Redesigning a nanobody against the exodeoxyribonuclease V beta chain

The target is this sequence from the exodeoxyribonuclease V beta chain of Enterobacterales: MVFCWQGKYYLLDYKSNWLGEDSSAYTQPAMAQAMAEHRYDLQYQLYTLALHRYLRHRLADYDYQRHFGGVIYLFLRGVAAEHPGNGIFSCRPDGELVMGMDRLFSGVSRATEAEQ

The starting nanobody, numbered sequentially like the target, is: QVQLQESGGGLVQAGGSLRLSCAASGNDGLIITMGWYRQAPGKERELVASILIFGLTNYADSVKGRFTISRDNAKNTVYLQMNSLKPEDTAVYYCAAVPLGQPKSYSGYFGSTTYWGQGTQVTVSS

Predicted starting complex, target first:
């Protein structure tokens, strides 16, 4: 899901992963491990690139630092107010990483077109 | 870094009302969840109410129907309307906020850090 808040765009996704019986199991290290094991780290990087390219097309004054807010994953089984922060995994992909991926995918496309 | 400024505490007679406010500053990004916690002398800190950015709320059973949490996303401010106050509601009330996490680094998968206010005293006399 994509939403806009105060001029910045965010990616939000809900996960139903089982990390334990209650919210106490949904610590930042446990969620980070689940993100890596299920390749959600790759997923949100690709979604970030897709949104970056879309916003560059749609916004005349687009700037990643100004317009991209971050990625939020809610582990629904672990979100509990008794443990604030548990079940809430979020990050903002490094702009150099996103622009590097953008160049790589553009370079692959250019190389493919040149071979034609 | 988030700074939290609480206000609205005080002394009130049982059956009365108070409205707590907590403004978050020092962060130009999204605050994913905000909430109120309380600690009476000699007791552990406990949840009162929390609210996510999309308005999903959670309340302690002891305050359901009496307290209402709300937030103003434009101001990054959370409110707690406390009605029908009882002497057992007497405590220091703390604001908490969970902002968007920092970018991933070589050393960390750190998502969000919980920030806490300094607390505001609520005293309910019988």
């Amino acid at each position: 899901m994509v939403f806009c808040w105060q001029g910045k765009y965010y990616l939000l996704d809900y996960k139903s992963n089982w990390l334990g019986e209650d919210s106490s199991a949904y610590t930042q290290p446990a969620m980070a491990q689940a993100m890596a094991e299920h390749r959600y780290d790759l997923q949100y990087q690709l979604y970030t690139l897709a949104l970056h390219r879309y916003l560059r097309h749609r916004l005349a004054d687009y700037d990643y630092q100004r317009h991209f807010g971050g990625v939020i994953y809610l582990f629904l089984r672990g979100v509990a107010a008794e443990h604030p922060g548990n079940g809430i995994f979020s990050c903002r992909p490094d702009g150099e990483l996103v622009m590097g991926m953008d160049r790589l995918f553009s370079g692959v496309s250019r190389a493919t077109e040149a071979e034609q | 870094q988030v700074q939290l400024q609480e206000s609205g505490g005080g002394l009130v007679q049982a059956g009365g009302s108070l409205r707590l406010s907590c403004a978050a500053s020092g962060n130009d990004g999204l605050i994913i969840t905000m909430g109120w916690y309380r600690q009476a002398p000699g007791k552990e800190r406990e949840l009162v109410a929390s609210i996510l950015i999309f308005g999903l709320t959670n309340y302690a059973d002891s305050v359901k129907g009496r307290f209402t949490i709300s937030r103003d996303n434009a101001k990054n401010t959370v409110y707690l309307q406390m009605n029908s106050l009882k002497p057992e509601d007497t405590a220091v009330y703390y604001c908490a906020a969970v902002p968007l996490g920092q970018p991933k680094s070589y050393s960390g998968y750190f998502g969000s850090t919980t920030y806490w206010g300094q607390g505001t005293q609520v005293t309910v006399s019988s």

All structures and binding changes here are computed predictions, unconfirmed by measurement.

Should the replacement L30W be adopted, the target is predicted to be held more weakly. In the binder's CDR1 loop, Leu30 rests against the target's Phe3, Trp5 and Tyr10, and its backbone hydrogen-bonds to Tyr10. The variant has no reliable bound structure, perhaps because tryptophan's rigid double ring fits poorly among these aromatics. Leucine stays.

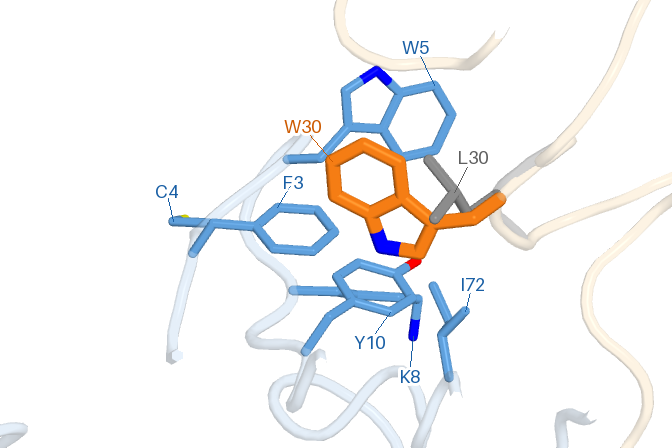
L30W overlaid on the earlier pose near target Phe3, Trp5 and Tyr10, with the old side chain gray, the new one orange and target residues blue. Throughout, dashed lines are the polar contacts of just the one model drawn; the text follows the consensus of the predictions, so the two can differ.

If the binder is edited by T114P, it is expected to bind about as strongly. Threonine and proline at this CDR3 position both lean on the target's Pro84, suggesting that either small side chain can serve. The working design changes only for a predicted gain, so it keeps threonine.

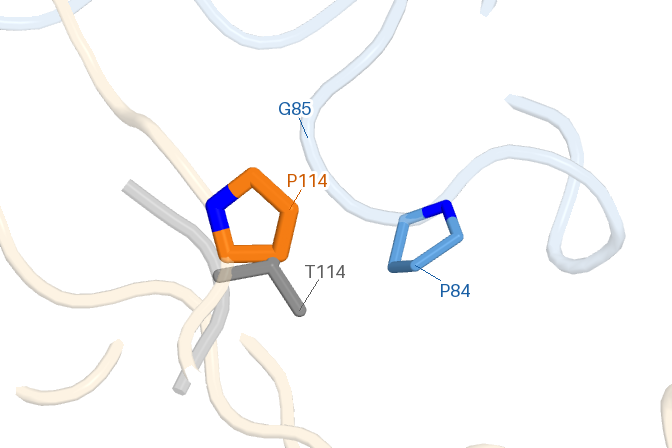
T114P beside target Pro84 and Gly85.

D28N within CDR1 has a roughly neutral influence on predicted binding. Asp28 only grazes the target's Lys8, and asparagine finds no lasting partner, so the charge probably matters little. A new contact between binder Phe110 and target Phe89 brings no evident benefit, and the replacement is dropped.

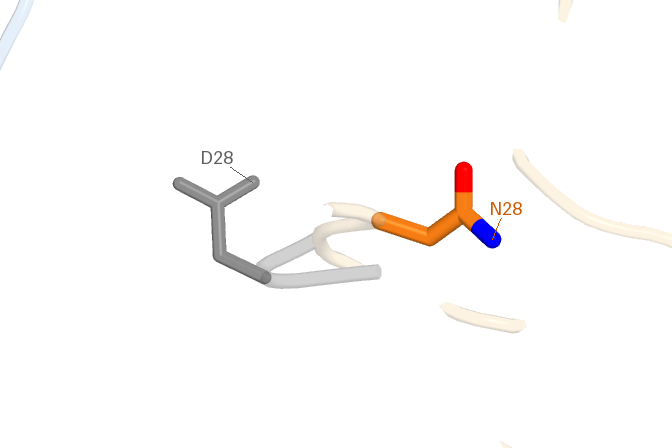
D28N, with no target residue near enough to draw.

I'd call S50W+F54W+G101L a predicted loser for binding. Originally, binder Ser50 brushes target Ala81, Phe54 covers target Met1, Phe3 and Leu12, and the Gly101 backbone hydrogen-bonds to target Ser90. The variant cannot be placed with confidence. Every replacement adds bulk, so crowding is plausible, but none can be blamed individually.

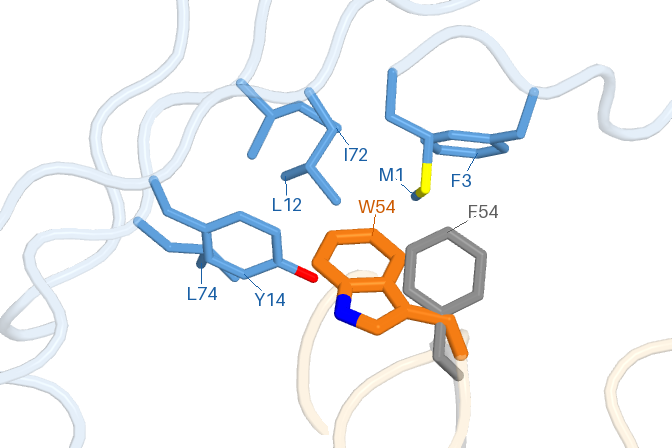
F54W near target Met1, Phe3, Leu12 and Tyr14.

F54P+G101E is expected to weaken binding. Proline removes the aromatic ring lying on the target's Met1, Phe3 and Leu12, while glutamate adds charge and limits flexibility where the binder's backbone meets target Ser90. Either could explain why no dependable complex emerges, and neither is kept.

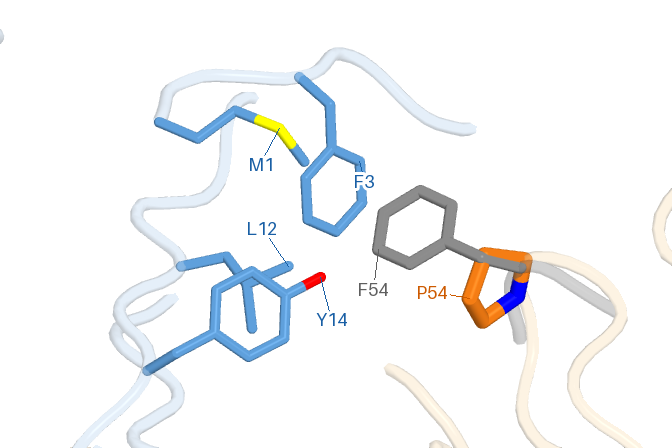
F54P overlaid on the earlier pose near target Met1, Phe3 and Leu12.

If L52I+Q102Y goes ahead, the working design is predicted to remain the better binder. Binder Leu52 only skims the target's Leu74 and Val79, and binder Gln102 has no persistent contact. The variant's placement is uncertain, and these sparse contacts do not explain the loss.

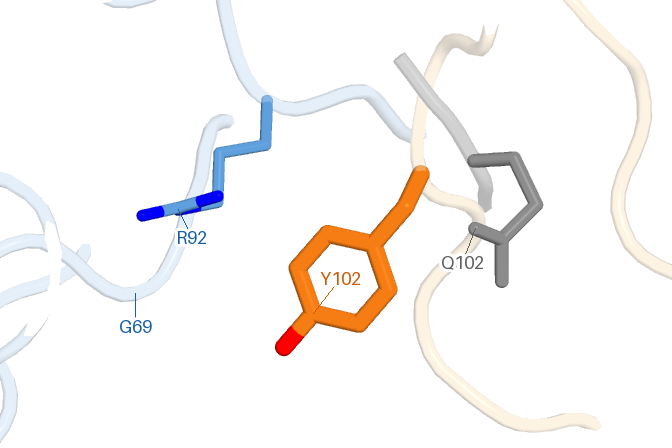
Q102Y near target Gly69 and Arg92.

Should S50T be adopted, the predicted hold on the target weakens. Ser50 in CDR2 lies just within reach of the target's Ala81, and threonine yields no trustworthy pose. Its extra methyl group may be hard to accommodate, though so faint a contact offers little evidence. Serine stays.

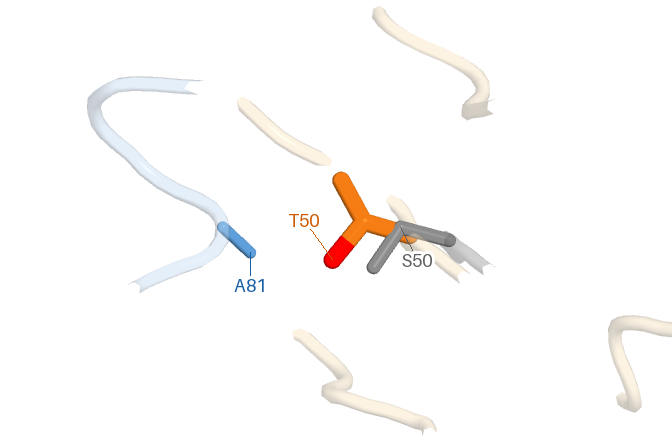
S50T beside target Ala81.

If the binder is edited by L100D+T114I, it is expected to bind less strongly. In CDR3, Leu100 lies against target Ile72 and Ser90, and Thr114 against target Pro84. Burying aspartate's charge beside an isoleucine could be costly, but the variant has no reliable pose and the replacements cannot be separated. Both are dropped.

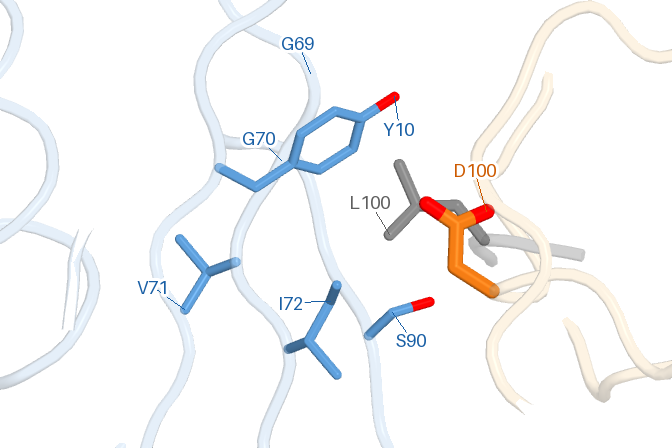
L100D near target Tyr10, Ile72 and Ser90.

T33Y within CDR1 is predicted to favor binding. Threonine touches the target's Ile88, and tyrosine keeps that contact while reaching target Pro84. Binder Leu52 also settles against target Val79. The larger side chain probably covers more of this nonpolar surface. T33Y enters the working design.

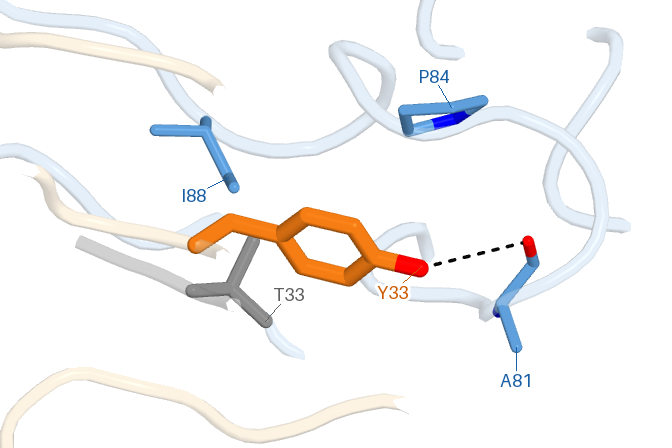
T33Y near target Ala81, Pro84 and Ile88.

I'd call F54N+Q102R+S105F about neutral for predicted binding. Asn54 trades the packing on target Met1, Phe3 and Leu12 for a hydrogen bond to target Tyr14. At previously unengaged CDR3 positions, Arg102 grazes target Cys91 and Phe105 meets target Tyr44 and Leu97. Gains may offset losses, and the variant is set aside.

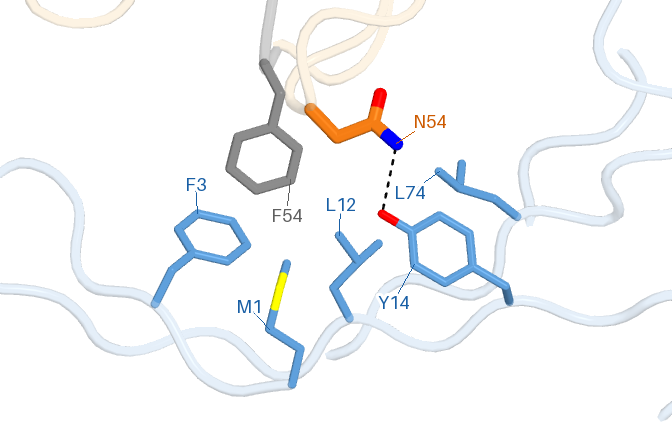
F54N near target Met1, Phe3, Leu12 and Tyr14.

S112T is expected to leave binding much as it is. In CDR3, serine's hydrogen bond to the target's Ser90 gives way to threonine's packing against target Gln28. The exchange appears even, so serine remains.

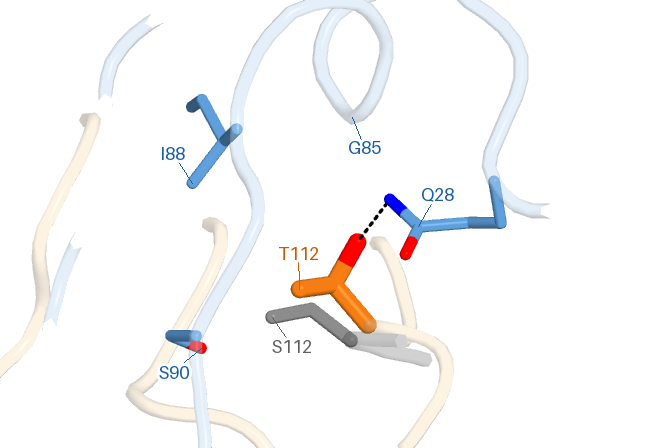
S112T near target Gln28, Ile88 and Ser90.

If L30P+G108W+S112L goes ahead, the working design is predicted to be outperformed. Pro30 retains leucine's aromatic partners. Where Gly108 had no stable contact, Trp108 reaches the target's Tyr44, Gln45, Pro93, Asp94 and Leu97, and forms a backbone-to-backbone hydrogen bond with target Arg92. Leu112 gives up the bond to target Ser90 to rest on target Ile88.

The binder also shifts, bringing its Phe110 onto target Gly70 and Arg92. Its Leu100 leaves target Gly70 and Ser90, and its Gly101 loses the bond to Ser90. The surface buried by tryptophan is an appealing explanation, but credit belongs to the whole set, which is carried forward.

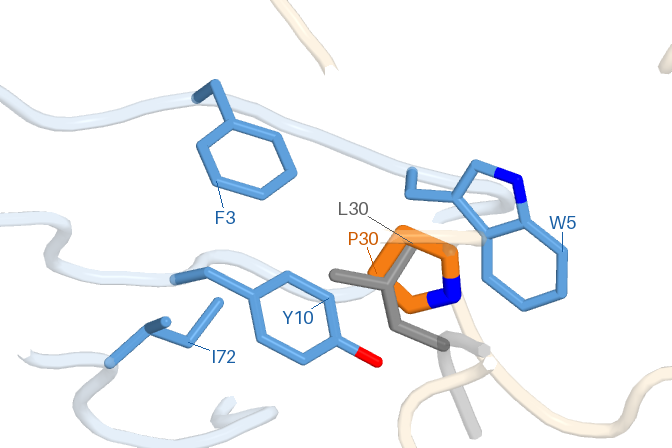
L30P near target Phe3, Trp5 and Tyr10.

Should L52M+L100Y+Y109F be adopted, the target is predicted to be held more weakly. Binder residue 52 moves from target Val79 to Leu74. Tyr100 adds packing on target Gly69, Gly70 and Ser90 and bonds to the Gly69 backbone, while Phe109 keeps target Phe89 and exchanges Cys91 for Ala32, Met35 and Asp41. Backbone hydrogen bonds form elsewhere too, but binder Trp108 loses its bond to target Arg92, and binder Phe110 and Tyr37 lose some packing. These losses may outweigh the additions, and the variant is dropped.

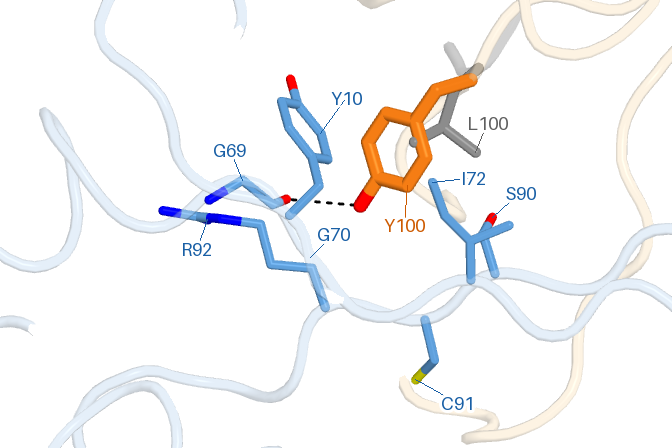
L100Y near target Tyr10, Gly69, Gly70, Ile72 and Ser90.

If the binder is edited by Y109R+G111E, it is expected to bind more strongly. Arg109 keeps tyrosine's contact with target Phe89 but not Cys91, and Glu111, like glycine, has no steady partner. The benefit may therefore be indirect. Binder Tyr33 and Tyr37 leave target Pro84, the former to lie on target Ala80 and Ala81, the latter to hydrogen-bond with target Glu82. Both replacements join the working design.

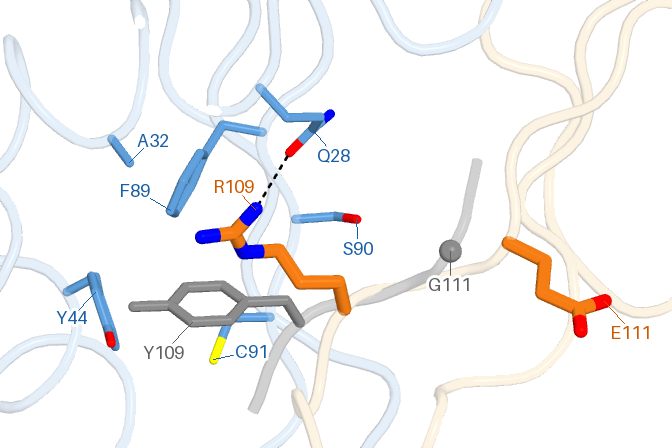
Y109R+G111E with target Gln28, Phe89, Ser90 and Cys91.

I32W+L56V+F110Q within the binding loops strongly disfavors predicted binding. Binder Ile32 ordinarily contacts target Leu74 and Ile88, Leu56 meets target Tyr14 and Leu76, and Phe110 lies along target Gly70 and Ser90 through Arg92. No convincing complex is found. Enlarging the first side chain, shortening the second or making the third polar could each disturb the fit, and none is kept.

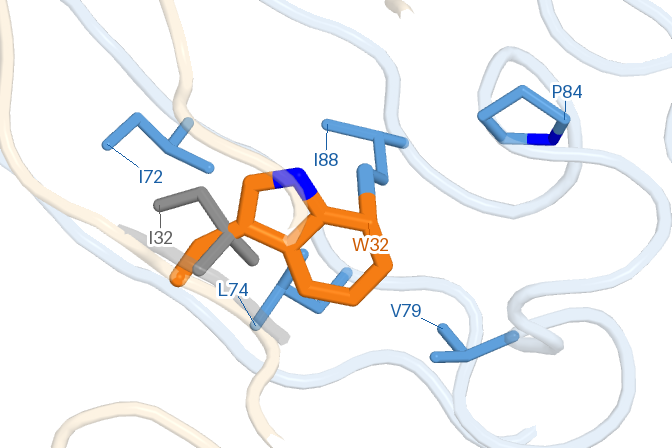
I32W near target Ile72, Leu74 and Ile88.

I'd call P30Y+R109N+F110H a predicted loser for binding, by a wide margin. Tyr30 still meets the target's Phe3, Trp5 and Tyr10, but Asn109 leaves target Phe89 and merely brushes Cys91. His110 abandons phenylalanine's site for target Phe89. The binder shifts, taking its Ile32 off target Leu74 and its Tyr33 off target Val79 and Ala80. This broad rearrangement may explain the loss, and the working design stands.

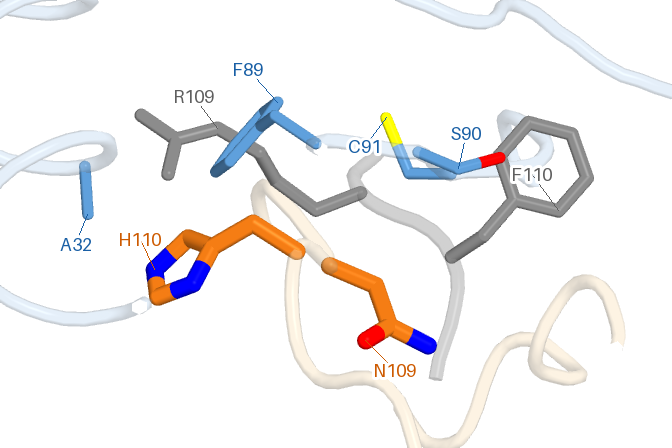
R109N+F110H near target Phe89, Ser90 and Cys91, with the old binder overlaid on the new pose.

Y33F+L56I+F110H is expected to leave binding about the same. Phe33 keeps target Ala81 and swaps Val79 and Ala80 for Pro84, while Ile56 preserves leucine's contacts. Here His110 stays along target Ser90 through Arg92, hydrogen-bonding to Ser90 and to the backbones of target Gly69 and Cys91. Histidine thus seems tolerable when it can occupy this site, so it is unlikely to explain the previous loss alone. Nothing is carried forward.

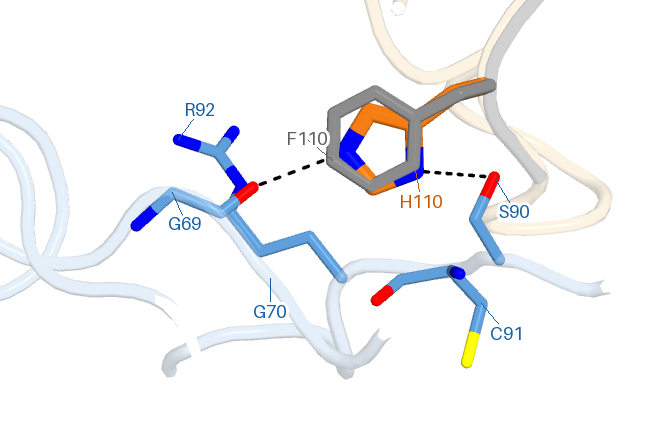
F110H near target Gly69, Ser90, Cys91 and Arg92.

If Y33L goes ahead, the working design is predicted to be roughly matched. Leucine covers the same target residues as tyrosine, Val79, Ala80 and Ala81, with some repacking nearby. Nonpolar coverage therefore seems to matter more here than a ring or hydroxyl. Tyrosine is retained.

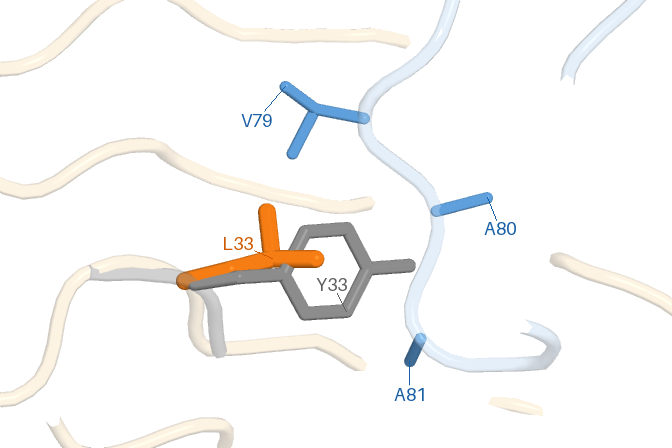
Y33L beside target Val79, Ala80 and Ala81.

The best design overall carries L30P+T33Y+G108W+Y109R+G111E+S112L. Its interface is confidently modelled, and it is predicted to bind far better than the starting nanobody.

Its sequence is: QVQLQESGGGLVQAGGSLRLSCAASGNDGPIIYMGWYRQAPGKERELVASILIFGLTNYADSVKGRFTISRDNAKNTVYLQMNSLKPEDTAVYYCAAVPLGQPKSYSWRFELTTYWGQGTQVTVSS

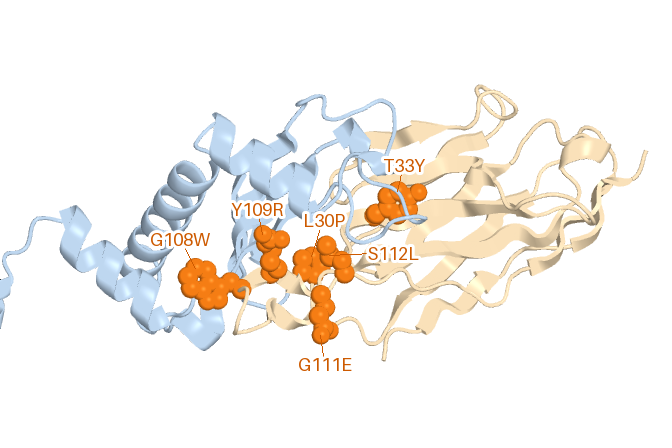
The final complex, with the target pale blue, the binder pale orange and side chains that differ from the start as orange spheres.

The predictions favor a binder that spreads largely nonpolar side chains across this target's strands and neighboring loops. The clearest lesson is binder position 33, facing target Val79 through Ala81, where tyrosine improves on threonine and leucine does about as well as tyrosine. Proline or leucine at binder position 30 suits the target's Phe3, Trp5 and Tyr10. Binder Ile32, Phe54, Leu56 and Leu100 extend the hydrophobic surface, and framework Tyr37 supplies a hydrogen bond to target Glu82.

In CDR3, the favored arrangement puts tryptophan at 108 against target Cys91 through Asp94 and Leu97, a ring at 110 along target Ser90 through Arg92, and leucine at 112 on target Ile88. It also includes the binder's Arg109 and Glu111 as a pair. These preferences come from combined replacements, so their individual worth is uncertain.

The predictions argue against tryptophan at binder position 30 and threonine at 50. Less directly, they discourage combinations that replace the binder's Leu52, Leu100 or Gly101, enlarge its Ile32, or take the ring at 110 out of its site. Extra contacts alone do not ensure a predicted gain, so weigh each against what it displaces.